# Nanobody design against an archaeal ribonuclease HI family protein

The target is a ribonuclease HI family protein from a Nitrososphaeria archaeon.

Target sequence: MQTNHGTQELSEVEIYVDGASRGNPGPAGIGVVLKFDSKTICFKKFIGNKTNNEAEYLALLEGLKLAIGINAKKVKVFSDSELIIKQLKGEFSVKETRLSKLYSKVKELERLLNIEYFYIPRESNKLADELANEAIDEGR

Starting nanobody, numbered sequentially along the chain: QVQLQESGGGLVQAGGSLRLSCAASGSDIGSNIVTWYRQAPGKQREWVATMIPGGILIYASSVEGRFTLSRDNAKNTVYLQMNSLKPEDTAVYYCNLIDSFGMYWGQGTQVTVSS

In silico complex, binder last:
């Protein structure tokens, strides 16, 4: 049964996210790499003056908004931030007010998706890291 | 109060074309994610195409090559040009916007493609 009219939605999307800051806080950027249907979409954004952890959460937030926008059903999120992965899995608490607000926004978006979170080494997240740094270098 | 107003739907013969418009107020289309969905009677909502900031355009495989997204920032409006229409494109087409505060839907515009 290989033909099915009406069945063509994205069911699974991979998202690699990274936030970078030049200072803590300092000029900051985010990188997002979205993979689905043999396509790779790269997104970067300068986010102004942010801490490194704020940048990590903002990168995730943008990645999830992209996944929702393309009607992804299952999302695998890859991050080299052990802190945010453990916080999102409920293993660590979120105490800082600014991070808690971002965490809450991520949790709101999670209700629209079936998400798995994966911690990966920095060496495995190079493209997202490069995008984040390019965003800072361009200042926009 | 983000509001989305779709227009441009109608009845068209197979092989024909229509251009849908999604006019937004209360949120900027250029800075946010704007998506077209469609829903045929008795079917689940189907993703059609997404415009994200930076000029990135993404299409469902069923419409790629036939449908084209564009925008007019001065009018705060996103367009969906639909060419080579088929009866299976018959649906209510909905515009969706995601900004920093929430997700918003228009009321939809009917597209009917006759054979």
């Amino acid at each position: 049964m290989q033909t099915n009219h009406g069945t063509q939605e994205l069911s699974e999307v991979e998202i690699y996210v990274d936030g970078a800051s030049r200072g803590n806080p300092g000029p900051a950027g985010i990188g997002v790499v979205l993979k689905f249907d043999s396509k790779t979409i790269c997104f970067k954004k300068f986010i102004g003056n942010k801490t490194n952890n704020e940048a990590e959460y903002l990168a995730l937030l943008e990645g999830l908004k992209l996944a929702i926008g393309i009607n992804a059903k299952k999302v695998k999120v890859f991050s080299d931030s052990e802190l945010i992965i453990k916080q999102l899995k409920g293993e660590f608490s979120v105490k800082e007010t600014r991070l808690s607000k971002l965490y809450s926004k991520v949790k709101e978006l999670e209700r629209l998706l079936n998400i798995e979170y994966f911690y990966i080494p920095r060496e495995s997240n190079k493209l997202a890291d490069e995008l984040a740094n390019e965003a800072i270098d361009e200042g926009r | 109060q983000v509001q989305l107003q779709e227009s441009g739907g109608g009845l068209v013969q197979a092989g024909g074309s229509l251009r849908l418009s999604c006019a937004a107020s209360g949120s900027d289309i250029g800075s946010n994610i704007v998506t077209w969905y469609r829903q045929a009677p008795g079917k689940q909502r189907e993703w059609v195409a997404t415009m994200i900031p930076g000029g990135i355009l993404i299409y469902a495989s069923s419409v790629e090559g036939r449908f084209t997204l564009s925008r007019d920032n001065a009018k705060n409006t996103v367009y969906l040009q639909m060419n080579s229409l088929k009866p299976e494109d018959t649906a209510v087409y909905y515009c969706n916007l995601i900004d920093s505060f929430g997700m918003y839907w228009g009321q939809g515009t009917q597209v009917t493609v006759s054979s």

All structures and binding outcomes here are predictions, with no experimental measurements behind them.

## Round 1: I58A+I98L+F101T+M103I

This variant's predicted affinity is lower than that of the parent, the best design so far, which here is the starting nanobody. In CDR2, I58 rests against the target's F36 and I41, which alanine hardly reaches. In CDR3, I98 lies against the target's helical K65 and I68, while leucine only grazes K65. Position 101 has no steady contact with either side chain, and position 103 stays marginal. Thinner nonpolar packing is the likely cost, though no single swap can be blamed. The parent stays.

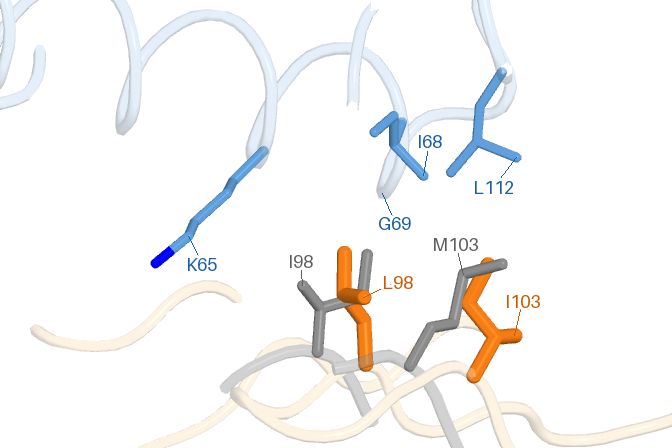
I98L and M103I near the target's K65, I68, G69 and L112, with old side chains gray, new ones orange and target residues blue. Each close-up shows one of several predicted models, with close polar atoms joined by dashes; the description keeps to bonds found in a majority of the models.

## Round 2: T35L

Carrying T35L, the binder is predicted to interact far more weakly than the parent. T35, in CDR1, sits against the target's G69 and hydrogen-bonds to its backbone. With leucine, no reliable complex emerges, so there are no new contacts to inspect. Glycine lets a partner come very close to a helix, and a larger side chain with no hydroxyl plausibly fits that spot badly. The swap is dropped.

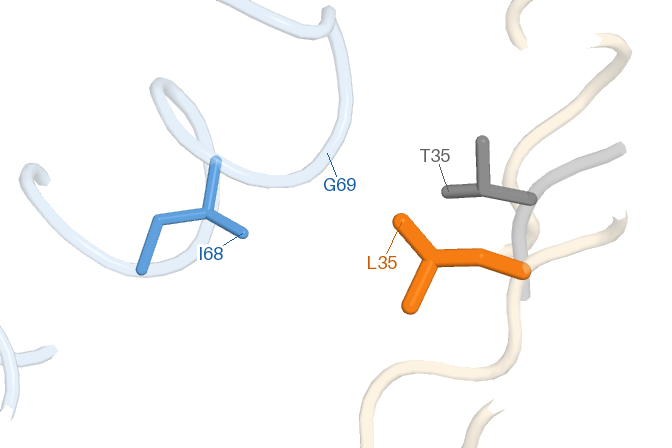
T35L beside the target's I68 and G69.

## Round 3: S100D

Modelling S100D suggests better binding to the target. This CDR3 serine only brushes the target's K65 and K105, whereas aspartate forms a salt bridge with K65. A negative charge suits a spot flanked by lysines, and the new ion pair probably explains the gain. The variant becomes the parent.

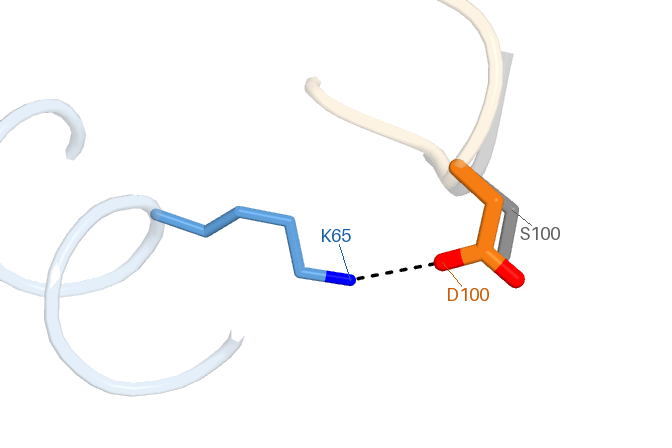
S100D with the target's K65.

## Round 4: G54Q+I58A

For G54Q+I58A, the predicted change in binding is about nil. G54, in CDR2, has no steady contact, but glutamine reaches a target strand and hydrogen-bonds to the backbone of K44. Meanwhile, A58 gives up isoleucine's packing against the target's F36 and I41, and the binder's I52 picks up contact with I41. Gains and losses may cancel. The parent is unchanged.

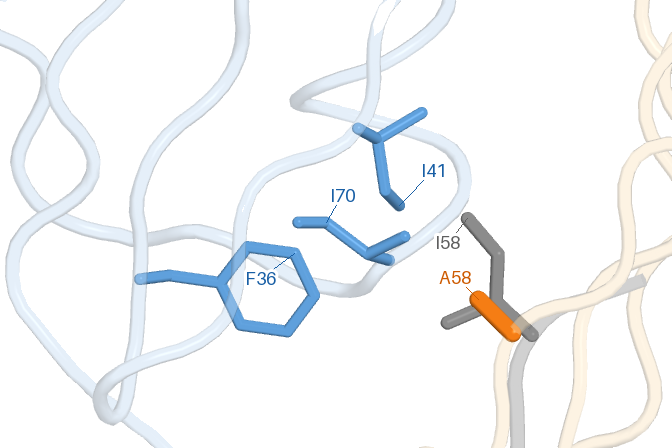
I58A near the target's F36, I41 and I70.

## Round 5: I52F+I98L

The I52F+I98L variant's computed affinity is far below the parent's. I52, in CDR2, nestles against the target's F43 and L66; phenylalanine keeps L66 but trades F43 for I70. L98 holds the target's I68 and loses K65. The binder's T50 and I58 gain contact with G69 and I70 respectively, but framework Y37 loses its hydrogen bond to the target's I68 backbone. The bulkier ring may be shifting the binder out of register. Neither swap is kept.

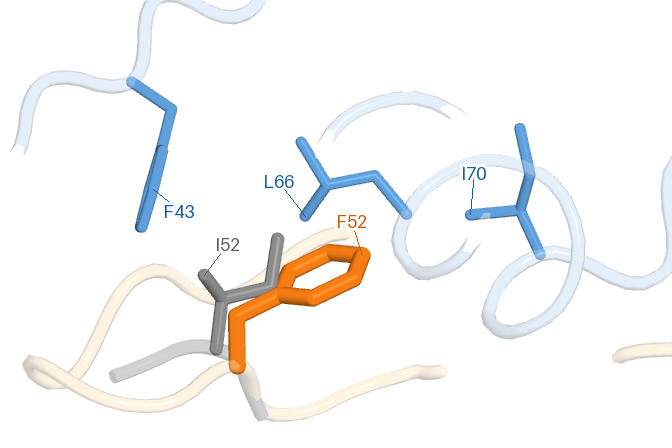
I52F among the target's F43, L66 and I70.

## Round 6: T35V+P53L+I58M+D99S

With these swaps, the modelled interaction is weaker than the parent's. V35 still touches the target's G69 but has no hydroxyl to bond with its backbone. L53 leans on the target's F43 more fully than proline does, M58 adds I70 to its partners, and position 99 remains at the fringe of K65. The binder also loses hydrogen bonds from Y37 to the I68 backbone and from the Y59 backbone to K39. The added packing apparently cannot repay the lost polar contacts, and the parent stands.

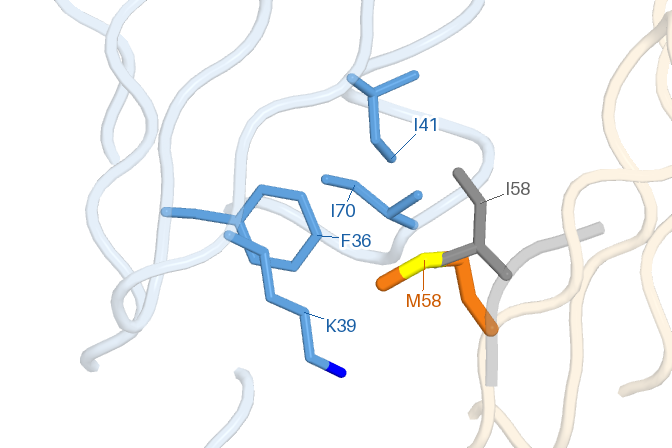
I58M with the target's F36, K39, I41 and I70.

## Round 7: I33W+T35A

The calculation for I33W+T35A points to much poorer binding. In the parent, CDR1 meets the target helix with I33 against K65 and L66, and T35 bonded to the G69 backbone. The variant has no dependable docked structure. Tryptophan may be too large, and alanine cannot make threonine's hydrogen bond, but their effects cannot be separated. Both are discarded.

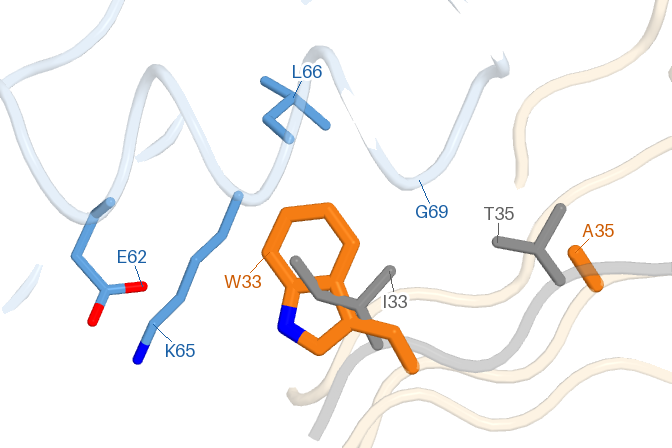
I33W and T35A facing the target's E62, K65, L66 and G69.

## Round 8: L57T+I58A

The expected effect of L57T+I58A is a decrease in binding. Position 57 in CDR2 makes no steady target contact as either residue. A58 retains just a trace of contact with the target's F36, where isoleucine covers F36 and I41. The binder's T50 and P53 settle against G69 and F43 respectively, but this seems not to compensate for the uncovered nonpolar patch. The parent is retained.

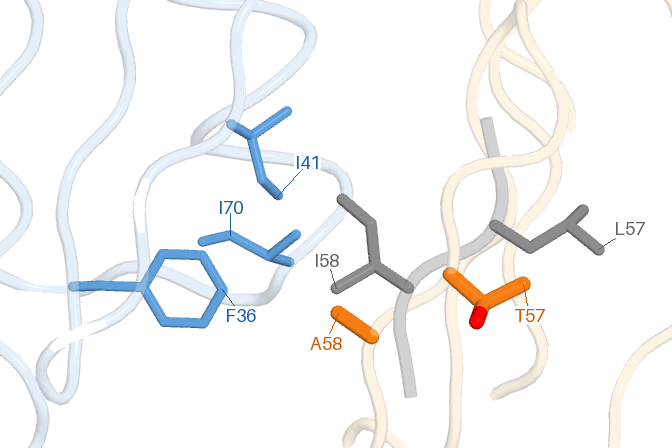
I58A and L57T, shown with the target's F36, I41 and I70.

## Round 9: I52F

On its own, I52F gives a predicted affinity far lower than the parent's. The ring keeps the target's L66 and exchanges F43 for I41, while the binder's P53 moves against F43. These contacts do not explain so large a drop; the ring may fit poorly among its present neighbors. This swap could account for the result of round 5 without help from I98L. It is not adopted.

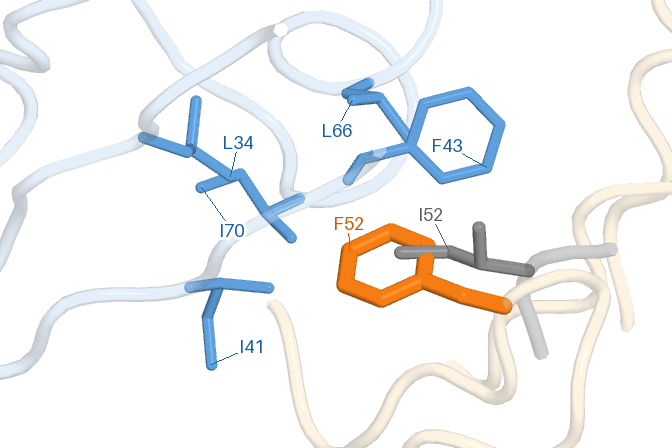
I52F surrounded by the target's L34, I41, F43, L66 and I70.

## Round 10: I58M+D99T

Carrying I58M+D99T, the binder is expected to hold the target less tightly than the parent does. Methionine preserves contact with the target's F36 and I41 and adds I70, while position 99 only skims K65 before and after. The contacts give no clear reason for the loss. Methionine's flexibility, or the removal of a negative charge near a lysine, could contribute here and in round 6. The parent remains.

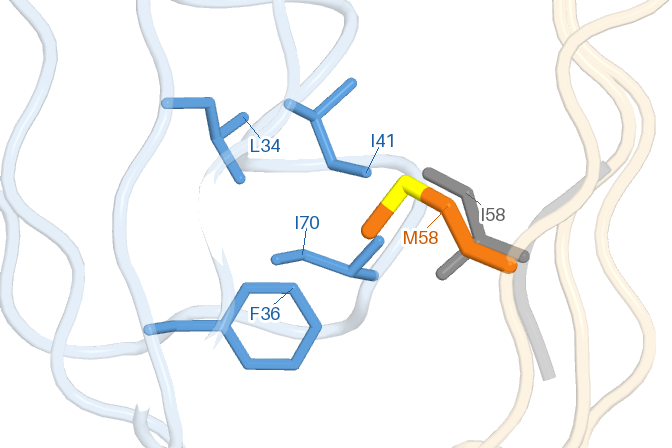
I58M against the target's L34, F36, I41 and I70.

## Round 11: F101T+G102K

Modelling F101T+G102K indicates stronger binding. Neither original CDR3 residue touches the target steadily. Now T101 fits against the helical K105, E108 and L109 and hydrogen-bonds to E108, while K102 makes glancing contact with E108. The binder's D100 switches its salt bridge from K65 to K105.

The loop appears to gain a foothold on this helix. T101 made no such contacts in round 1, so it may depend on D100, K102 or both. The pair is carried into the new parent.

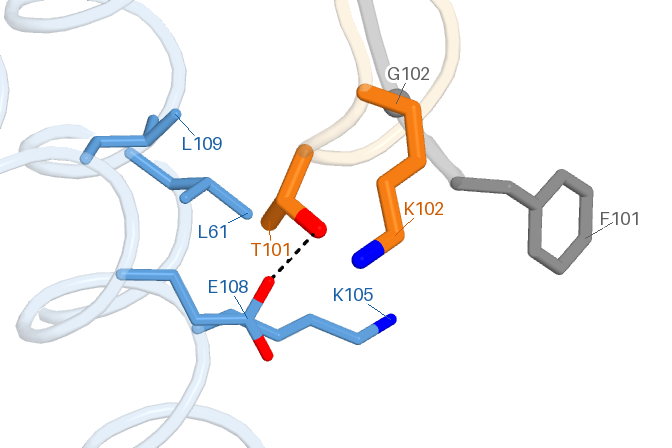
F101T and G102K near the target's L61, K105, E108 and L109, with the old binder laid onto the new pose.

## Round 12: I52F+G54Q+I58A+I98L

For this combination, the predicted change is an increase in binding. F52 leaves the target's F43 and lies across L66, G69 and I70. Q54, replacing a glycine with no steady contact, takes over F43 and hydrogen-bonds to the K44 backbone. A58 gives up F36 and I41 and just reaches I70, while L98 keeps isoleucine's contacts with K65 and I68. Elsewhere, the binder's I33 loses L66, M103 loses I68, and T35 loses its bond to the G69 backbone.

The same swaps, split into pairs, were neutral in round 4 and strongly unfavorable in round 5. Perhaps the small A58 makes room for F52 while Q54 covers the vacated F43, though the altered CDR3 may also matter. All four enter the new parent.

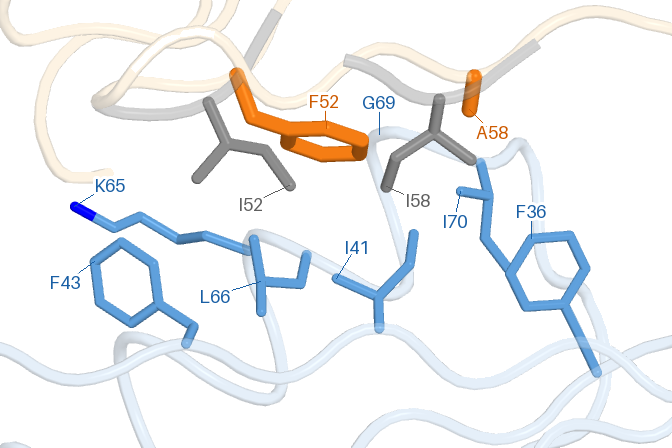
I52F and I58A with the target's F36, I41, F43, K65, L66, G69 and I70.

## Round 13: T35R

The T35R variant's modelled affinity falls far short of the parent's. T35 now only brushes the target's G69. Arginine presses against G69 and hydrogen-bonds to the I68 backbone, and the binder's Y37 gains a hydrogen bond to N71. These added contacts do not explain the drop. Fitting a long, charged side chain into a close approach may cost more than it returns. T35 stays.

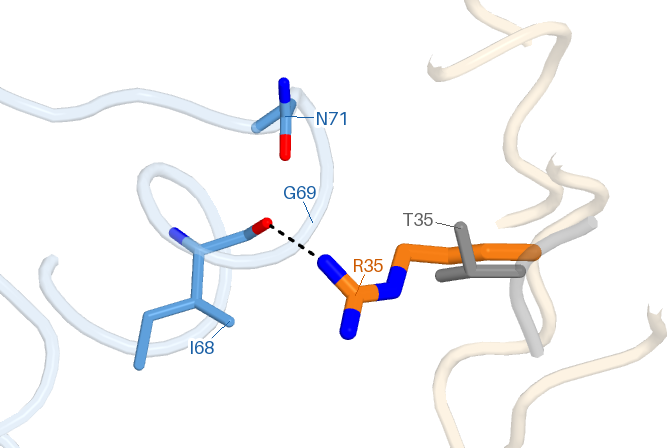
T35R beside the target's I68, G69 and N71.

## Round 14: F52M+L98N

With F52M+L98N, the predicted interaction is far weaker than the parent's. F52 covers the target's L66, G69 and I70, and L98 lies against K65 and I68; the variant yields no trustworthy binding arrangement. Replacing a flat ring with a flexible chain, and leucine with a polar amide, probably undermines packing along this helix, though either swap could dominate. Neither is taken forward.

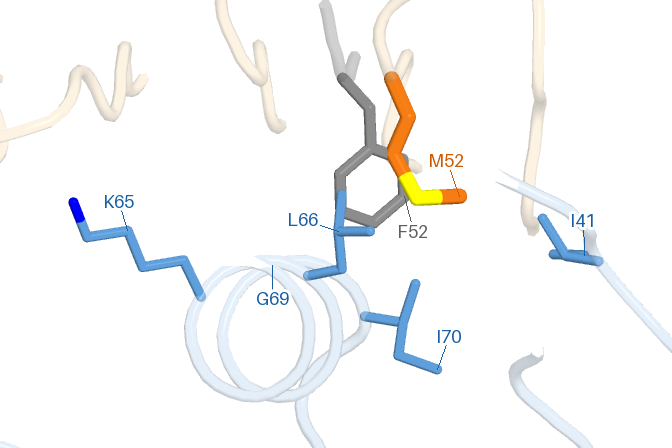
F52M near the target's I41, K65, L66, G69 and I70.

## Round 15: G30R

Modelling G30R suggests essentially unchanged binding. This CDR1 position has no steady target contact as glycine or arginine, so the new charge apparently finds no partner. The parent is kept.

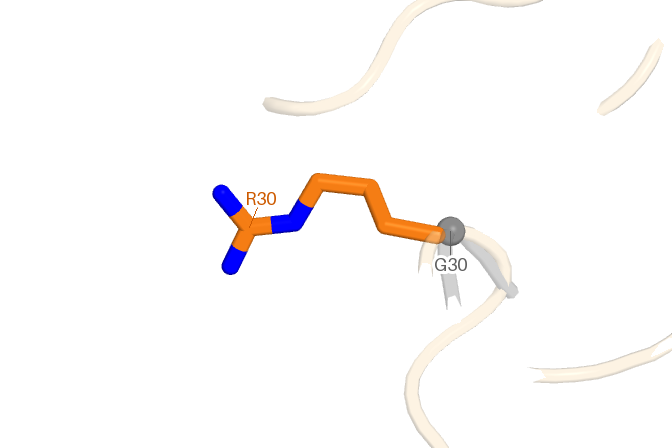
G30R, with no target residue close enough to be drawn.

## The resulting design

The best design comes from round 12 and carries I52F+G54Q+I58A+I98L+S100D+F101T+G102K. It is predicted to bind far better than the starting nanobody, and its interface is modelled with confidence.

Final sequence: QVQLQESGGGLVQAGGSLRLSCAASGSDIGSNIVTWYRQAPGKQREWVATMFPQGILAYASSVEGRFTLSRDNAKNTVYLQMNSLKPEDTAVYYCNLLDDTKMYWGQGTQVTVSS

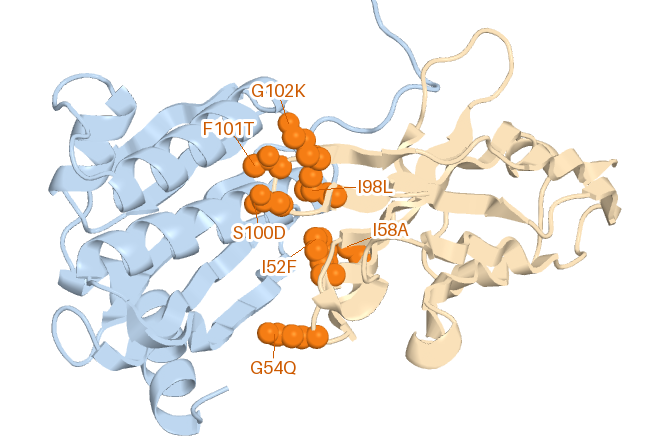
The whole final complex, with the target pale blue, the binder pale orange and side chains that differ from the start as orange spheres.

## What the target wants from a binder

The predictions favor nonpolar cover along the target's K65–I70 stretch, supplied by the binder's I33, W47, F52 and L98, with T50 hydrogen-bonding to the G69 backbone. On the neighboring strands, they favor a nonpolar I56 against I41, an acidic E64 paired with K39, and a long, polar Q54 that lies on F43 and reaches the K44 backbone. At the target's K105–L109 helix, they favor an acid at binder position 100 and a small hydroxyl side chain at 101, seen working alongside K102.

The predictions also favor keeping threonine at binder position 35: every variant that replaces it fares worse, and leucine or arginine alone is very costly, possibly through bulk. Other changes to avoid are I33W+T35A, F52M+L98N and the methionine-58 combinations that also remove D99. F52 and A58 are best treated as part of a package with Q54 and L98, since neither appears in an improved design outside it.